# Reading a nanobody interface on IFT140

The target is the IFT140 first beta-propeller domain-containing protein from Percomorphaceae, possibly a single domain of it.

Target sequence: MAVYFDHPIDAPESSGAPIQLTWHPVSPVLAVASSSPSSGGTVDVYMQQGDFVEKCHLERSYQPTVVHWHPTKPVLAVGWGNGEVILLTYPSGDHTALPNTHSVSCTLLKWSGLGSRLVTGDQVKTRFESHRSRL

Starting nanobody (VHH): QVQLQESGGGLVQAGGSLRLSCVASGRIFSNYLMVWFRQAPGKERKFVAAILRGATAEAESVKGRFTISRDNAKNTVHLQMNSLKPEDTAVYYCHSVDLDTRKSYWGKGTQVTVSS

Structure prediction before any mutation:
């Protein structure tokens, strides 16, 4: 599973953050990433019964730019406009920032098919990082 | 306050199409998440499709067959349902969530019945 890679991909800088809605592939939950009226951004987890999970609310002064659910575990990877990457666990709301990810907006974030690896990238470079699921 | 009124339900043969509409009596603000849910007899309510601004998400069971859209000028959200199957039979509910205040509103529902 070593990761092999690491070609920088140079791309023009994006001036906007996308809004994302994505269902977990196996759990009945929807991740909602959007701008916040407090001039930042939010990420929430929305249940199919129509309620948000209060503990899973994330709010930052920068916008979420990309999100991706772990393929089987209740872990959401969130990339942010400052390059930070957070792993958020549903329903507990536990979250952890990954060290040393990016210094500009995170625009690529994908789990491997088995969930043992996470690929992160920004508009200047793509990075491949090995992160094990910890739930 | 927002009140939601669904319309466009009815009886249709399998393979047919319907277009549901949800008209809001208040403003649909750009920061409102708009969601279609459905509830079959004796079952729990389930997610069908959601839209926030230009981003959409459809449940896997309807992906490729149902499309959610919104018309902000008419304060309306639509659900275009194609290739309908008997298992799509349900009451369809429109749901609106103000992401700033977390307040939400439910419509009364519209019945969709798909005969084989």
């Amino acid at each position: 599973m070593a990761v092999y890679f690491d070609h920088p991909i140079d791309a023009p800088e994006s001036s906007g953050a996308p809004i994302q809605l994505t269902w977990h592939p196996v759990s009945p939950v929807l991740a909602v990433a959007s701008s916040s009226p407090s001039s930042g951004g939010t990420v929430d987890v929305y249940m199919q019964q129509g309620d948000f999970v209060e503990k899973c609310h994330l709010e930052r002064s920068y916008q979420p730019t990309v999100v991706h659910w772990h393929p089987t575990k209740p872990v959401l990877a969130v990339g942010w406009g400052n390059g930070e990457v957070i792993l958020l666990t549903y329903p507990s709301g536990d979250h952890t920032a990954l060290p040393n990810t990016h210094s500009v907006s995170c625009t690529l974030l994908k789990w491997s098919g088995l969930g043992s690896r996470l690929v992160t990238g920004d508009q200047v470079k793509t990075r491949f990082e090995s992160h094990r699921s910890r739930l | 306050q927002v009140q939601l009124q669904e319309s466009g339900g009815g009886l249709v043969q399998a393979g047919g199409s319907l277009r549901l509409s949800c008209v809001a009596s208040g403003r649909i603000f750009s920061n409102y998440l708009m969601v279609w849910f459905r509830q079959a007899p004796g079952k729990e309510r389930k997610f069908v499709a959601a839209i926030l601004r230009g981003a959409t998400a459809e449940a896997e069971s309807v992906k490729g067959r149902f499309t959610i859209s919104r018309d902000n000028a008419k304060n309306t959200v639509h659900l275009q349902m194609n290739s309908l199957k008997p298992e799509d039979t349900a009451v369809y509910y429109c749901h609106s969530v103000d992401l700033d205040t977390r307040k939400s509103y439910w419509g009364k529902g519209t019945q969709v019945t798909v005969s084989s």

Residues are numbered sequentially along each chain, with no antibody numbering scheme. All structures and changes in binding described here are computed by a model that rates predicted interfaces, and none is measured.

The site consists of strands and their connecting loops. In the starting design, the binder's CDR2 lies against target I19, L21 and W23. CDR1 reaches target L21 and Y46, while framework residues meet target W23, Y46 and Q48. CDR3 covers target Y46 and F52 and makes polar contacts with target D44, Y46 and H57.

Each candidate is built from the current lead, initially the starting design, and compared with it. All substitutions are in the binder.

## L52→S/V97→I/R102→F

Binder L52 in CDR2 rests on target I19 and L21. In CDR3, V97 touches target Y46 and F52, and R102 forms a salt bridge with target D44, lies against F52 and hydrogen-bonds to H57. What happens when all three change?

Prediction: Predicted affinity decreases sharply, and the starting design stays the lead. The model cannot place this binder with confidence, so its contacts are unknown. Losing both a hydrophobic side chain and a charge pair is a plausible cause, but the blame cannot be divided.

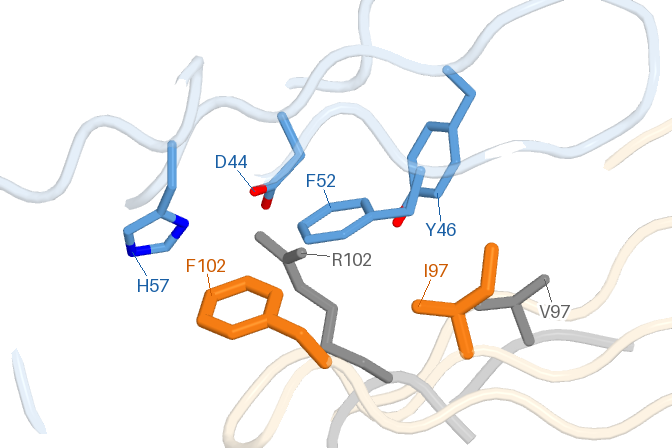
R102→F and V97→I near target D44, Y46, F52 and H57, with old side chains in gray, new ones in orange and target residues in blue. Each close-up shows one of several predicted models, with close polar atoms joined by dashes; the text goes by what most predictions agree on, which may be fewer bonds.

## A59→W

Binder A59 in CDR2 only grazes target W23. How does a large aromatic side chain fare here?

Prediction: The effect is positive, and this candidate becomes the current lead. Binder W59 lies against target W23 and P28. Binder F47 gains a contact with target V29 and a backbone hydrogen bond to Q48, and binder H95 now meets target G50. The indole probably covers nonpolar surface that alanine is too short to reach.

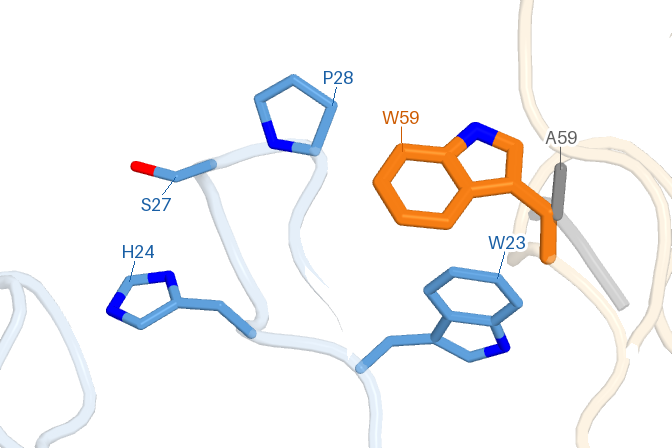
A59→W beside target W23, H24, S27 and P28.

## V97→I

Binder V97 sits against the rings of target Y46 and F52. What does one extra carbon do?

Prediction: It is expected to hurt, so valine stays. Isoleucine touches the same rings, while binder W106 loses contact with target G50. The added bulk finds no new partner and may crowd the site, though the contacts do not establish this.

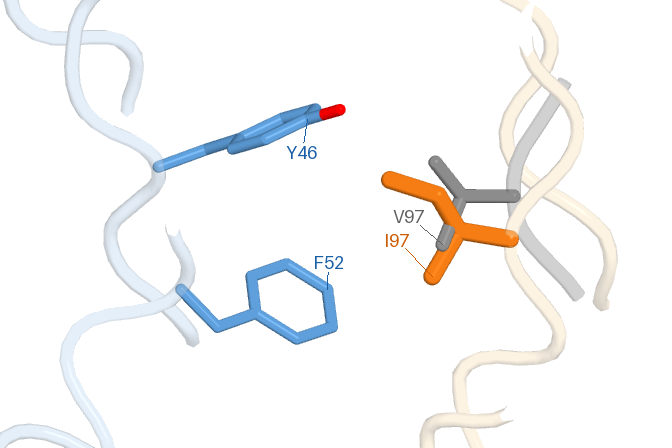
V97→I beside target Y46 and F52.

## E58→K

Binder E58 in CDR2 makes a backbone hydrogen bond to target W23. Does reversing its charge matter?

Prediction: The candidate is inferior by the score and is set aside. K58 only brushes target W23, and the hydrogen bond is gone. Binder A55 also leaves target L21, and binder W106 leaves G50. Lysine has the same backbone groups as glutamate, so the effect is probably indirect, perhaps a shift in how CDR2 sits.

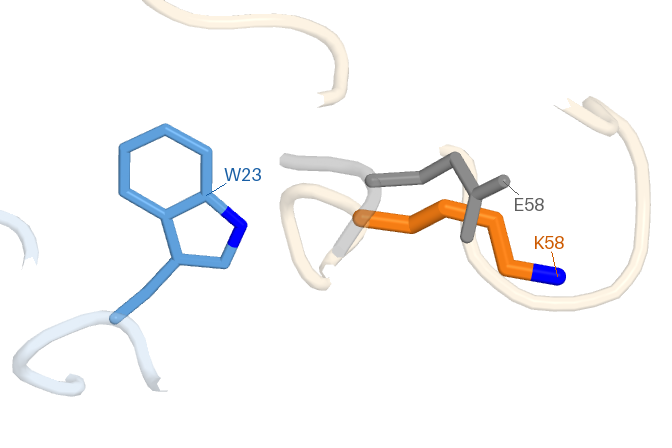
E58→K beside target W23.

## V97→T

Threonine resembles valine in shape but has a hydroxyl in place of one methyl. How does it compare at binder position 97, against target Y46 and F52?

Prediction: Predicted affinity is essentially unchanged, and the lead stands. T97 makes only glancing contact with the two rings, suggesting that this position tolerates looser packing better than extra bulk. Binder W106 again leaves target G50, so that loss alone is a poor explanation for other declines.

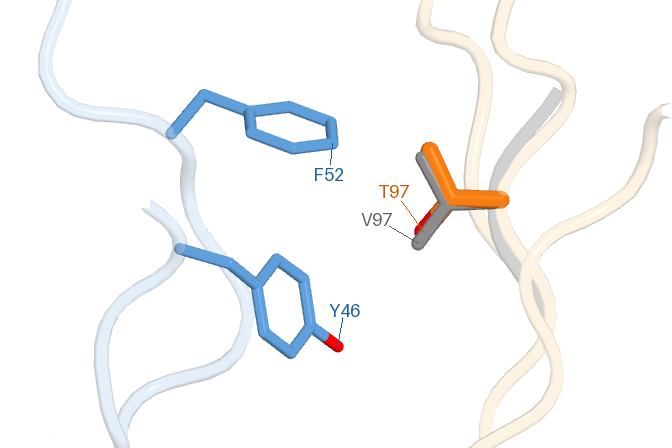
V97→T beside target Y46 and F52.

## L52→W

Binder L52 nestles against target I19 and L21. What follows if it becomes tryptophan?

Prediction: The binder is much less likely to bind, by the model, and leucine is retained. W52 touches target Q20 and L21 but not I19. Binder R53 and A55 also lose target I19, with A55 picking up Q20, and binder W106 loses target G50. The bulky ring seems to push CDR2 off the hydrophobic I19.

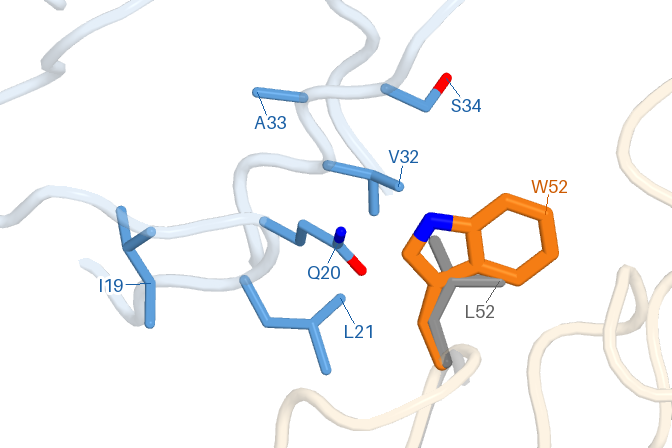
L52→W among target I19, Q20, L21, V32, A33 and S34.

## L52→V/A57→M/L99→H

In CDR2, binder L52 contacts target I19 and L21, and A57 contacts target L21 and W23. Binder L99 in CDR3 leans on target F52. How do these three substitutions perform together?

Prediction: The effect is strongly negative, and none is carried forward. Each new residue keeps the old partners, while binder M57 adds target T22, H99 hydrogen-bonds to target D44, and binder A50 meets target W23. However, the binder shifts position and its F47 loses the backbone hydrogen bond to target Q48. The new contacts may come at the cost of overall fit, with no single substitution identifiable as the cause.

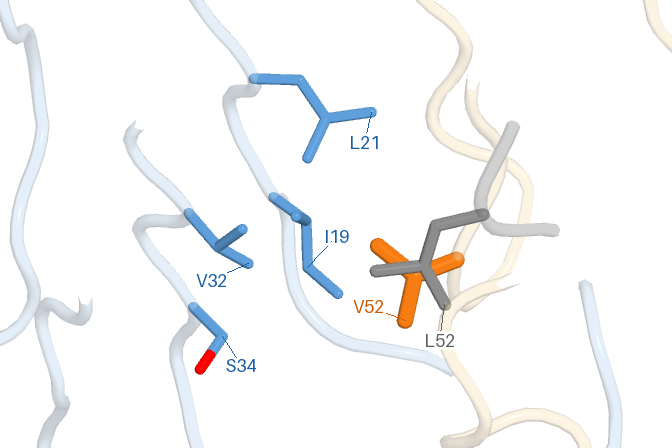
L52→V near target I19, L21, V32 and S34.

## R102→L

Binder R102 pairs with target D44, hydrogen-bonds to target H57 and lies along target F52. What is the result of a purely hydrophobic side chain here?

Prediction: Modelled affinity decreases steeply, so arginine stays. Leucine keeps the contact with target F52 but makes neither polar interaction. Binder A50 gains a contact with target W23 and binder A57 a backbone hydrogen bond to it, while binder W106 loses target G50. Arginine probably suits this spot because its hydrocarbon stem covers the ring while its charged tip reaches the aspartate.

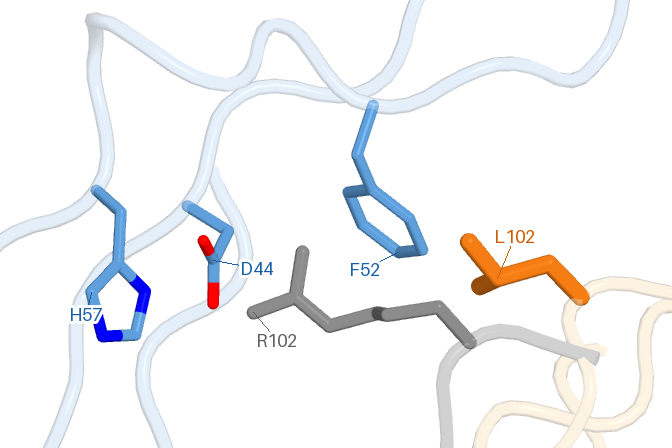
R102→L near target D44, F52 and H57.

## L33→I

Binder L33 in CDR1 contacts target L21 and Y46. Is its isomer interchangeable with it?

Prediction: The swap is expected to hurt and is not kept. I33 only skims target L21, L30, V32 and F52 and no longer rests on Y46. Binder W106 loses target G50 as well. Isoleucine branches closer to the backbone, which likely makes it a poorer fit for this hydrophobic patch.

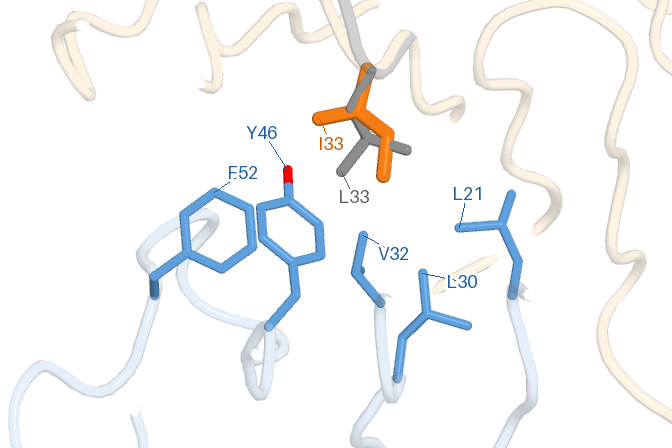
L33→I among target L21, L30, V32, Y46 and F52.

## W59→A/K103→E/S104→K

Binder W59 covers target W23 and P28, whereas K103 and S104 in CDR3 have no consistent target partner. What comes of restoring alanine while changing the charges in CDR3?

Prediction: This candidate is far inferior by the score, and the lead is unchanged. Binder A59 and E103 make no lasting contact. K104 forms a salt bridge with target D51, and binder F37 gains target Q49. Meanwhile, binder F47 loses target P28 and V29, and binder R45 loses its backbone hydrogen bond to target Q48. Removing the tryptophan probably contributes, given its earlier benefit, but the other substitutions may matter too.

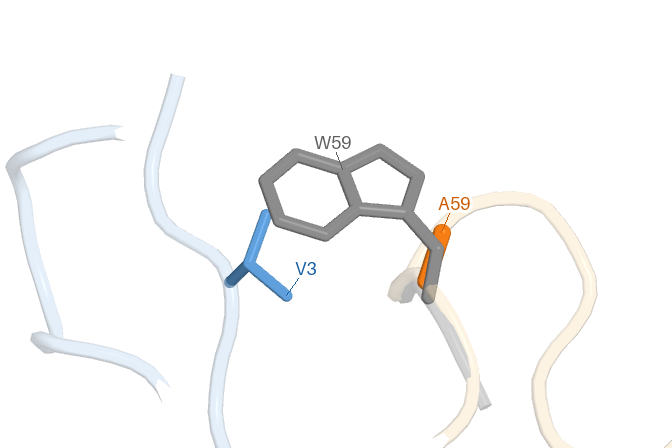
W59→A, with the previous binder laid onto the new pose and target V3 drawn.

## L33→N

Asparagine is close to leucine in size but ends in a polar amide. How does it fare at binder position 33, next to target L21 and Y46?

Prediction: Binding becomes far less likely, by the model, and L33 remains. No reliable docking arrangement emerges. An amide is probably costly to bury among these nonpolar surfaces. Taken with the isoleucine result, this suggests that both shape and hydrophobicity count here.

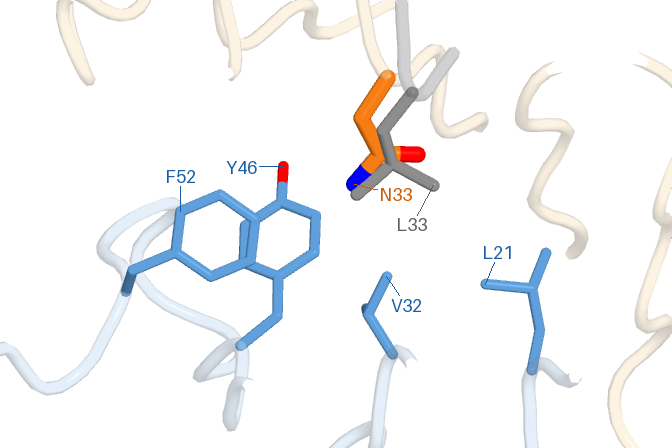
L33→N near target L21, V32, Y46 and F52.

## A55→Y/V97→T/L99→M

Binder A55 in CDR2 touches target I19 and L21. In CDR3, V97 touches target Y46 and F52, and L99 touches target F52. What is their combined effect?

Prediction: Predicted affinity increases, and all three substitutions enter the current lead. Binder Y55 lies on target P18 and I19, while T97 and M99 both meet target F52. Binder A50 gains target W23, and binder R102 keeps its salt bridge but loses the hydrogen bond to target H57. Tyrosine stacking on proline is a plausible benefit, as is the flexible fit of methionine against a ring. V97→T was neutral alone, but the shares of the other two cannot be separated.

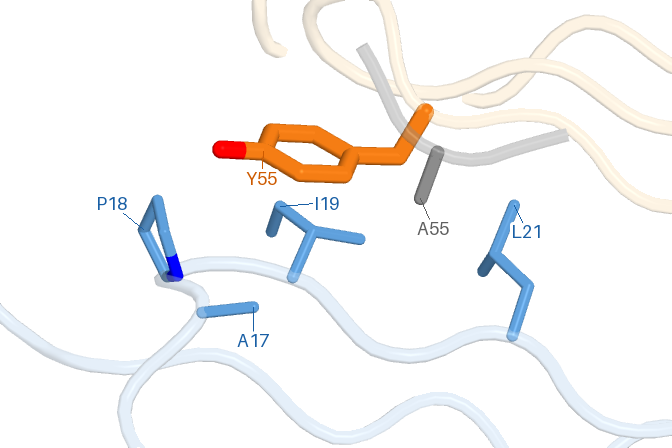
A55→Y beside target A17, P18, I19 and L21.

## Y32→F/A57→V/K103→E

Binder Y32 in CDR1 and K103 in CDR3 have no persistent target contact, while A57 sits against target L21 and W23. What does changing this trio do?

Prediction: The effect is about neutral, and the lead holds. Binder F32 and E103 still lack regular partners, which may explain why they are tolerated. V57 keeps the partners of alanine, while binder A50 loses target W23.

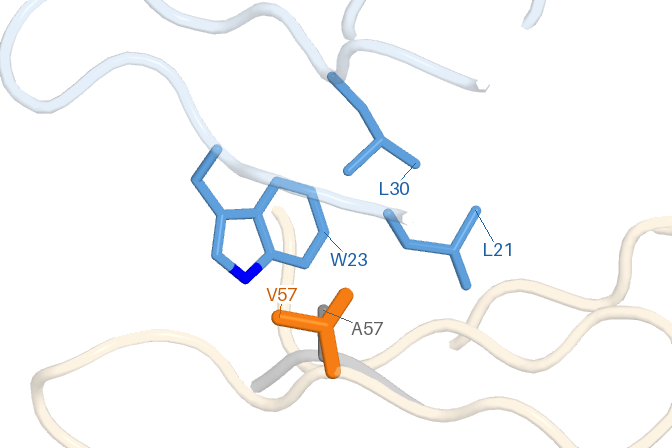
A57→V near target L21, W23 and L30.

## A57→V

What does valine do by itself at binder position 57, where alanine meets target L21 and W23?

Prediction: It is expected neither to help nor to hurt, so alanine stays. V57 touches the same target residues. There appears to be room for two more methyl groups, but no new surface for them to reach.

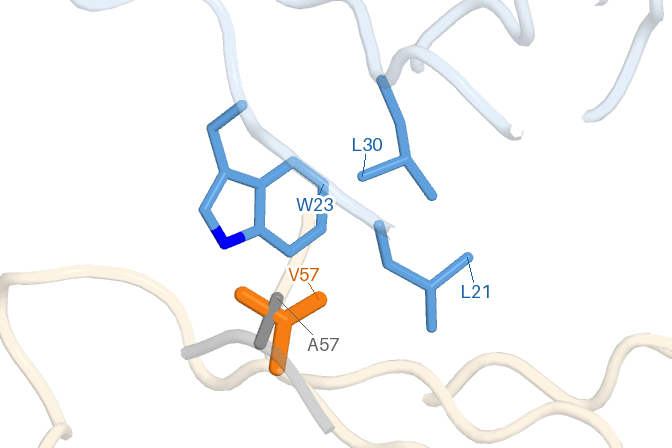
A57→V on its own, with target L21, W23 and L30.

## G54→S

Binder G54 in CDR2 has no regular contact with the target. Does giving it a small polar side chain make a difference?

Prediction: The candidate is level with the current lead by the score and is not adopted. Serine also stays clear of the target, which probably accounts for the result. Binder E44 gains a hydrogen bond to target Q48, without a clear predicted benefit.

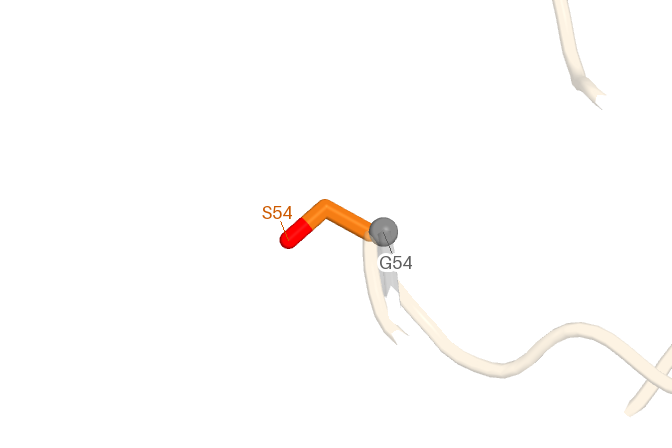
G54→S, with no target residue close enough to be drawn.

## The resulting design

The best design overall carries A55→Y/A59→W/V97→T/L99→M. Its predicted binding is far better than that of the starting design, although the modelled interface is only moderately confident.

Final sequence: QVQLQESGGGLVQAGGSLRLSCVASGRIFSNYLMVWFRQAPGKERKFVAAILRGYTAEWESVKGRFTISRDNAKNTVHLQMNSLKPEDTAVYYCHSTDMDTRKSYWGKGTQVTVSS

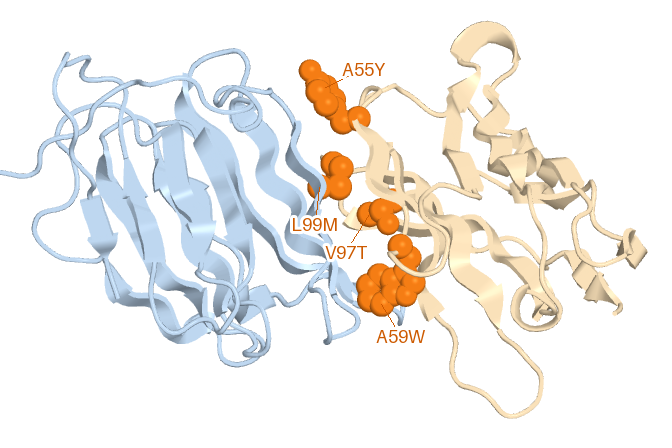
The whole final complex, with the target in pale blue, the binder in pale orange and side chains that differ from the start as orange spheres.

## What this target wants from a binder

The predictions favor close hydrophobic packing over target I19, L21, W23, Y46 and F52. Leucine is the preferred residue among those tried at binder positions 33 and 52. Binder V35, F37, F47 and H95 also surround target Y46, although they are untested here.

Among charged contacts, the model favors arginine at binder position 102, where it pairs with target D44 and covers F52. Its hydrogen bond to target H57 appears dispensable. Glutamate is preferred to lysine at binder position 58, whose backbone bonds to target W23.

Larger rings are favored where they reach additional surface. Binder W59, beside target W23, has the clearest support. Y55 against target P18 and I19, and M99 against target F52, are supported only as part of a combination. Small side chains suffice at binder position 57 (alanine or valine) and position 97 (valine or threonine).

The predictions argue against extra bulk at binder positions 52 and 97, a polar or differently branched residue at 33, and a hydrophobic replacement at 102. A new hydrogen bond or salt bridge is not enough to raise predicted affinity when the existing fit is disturbed.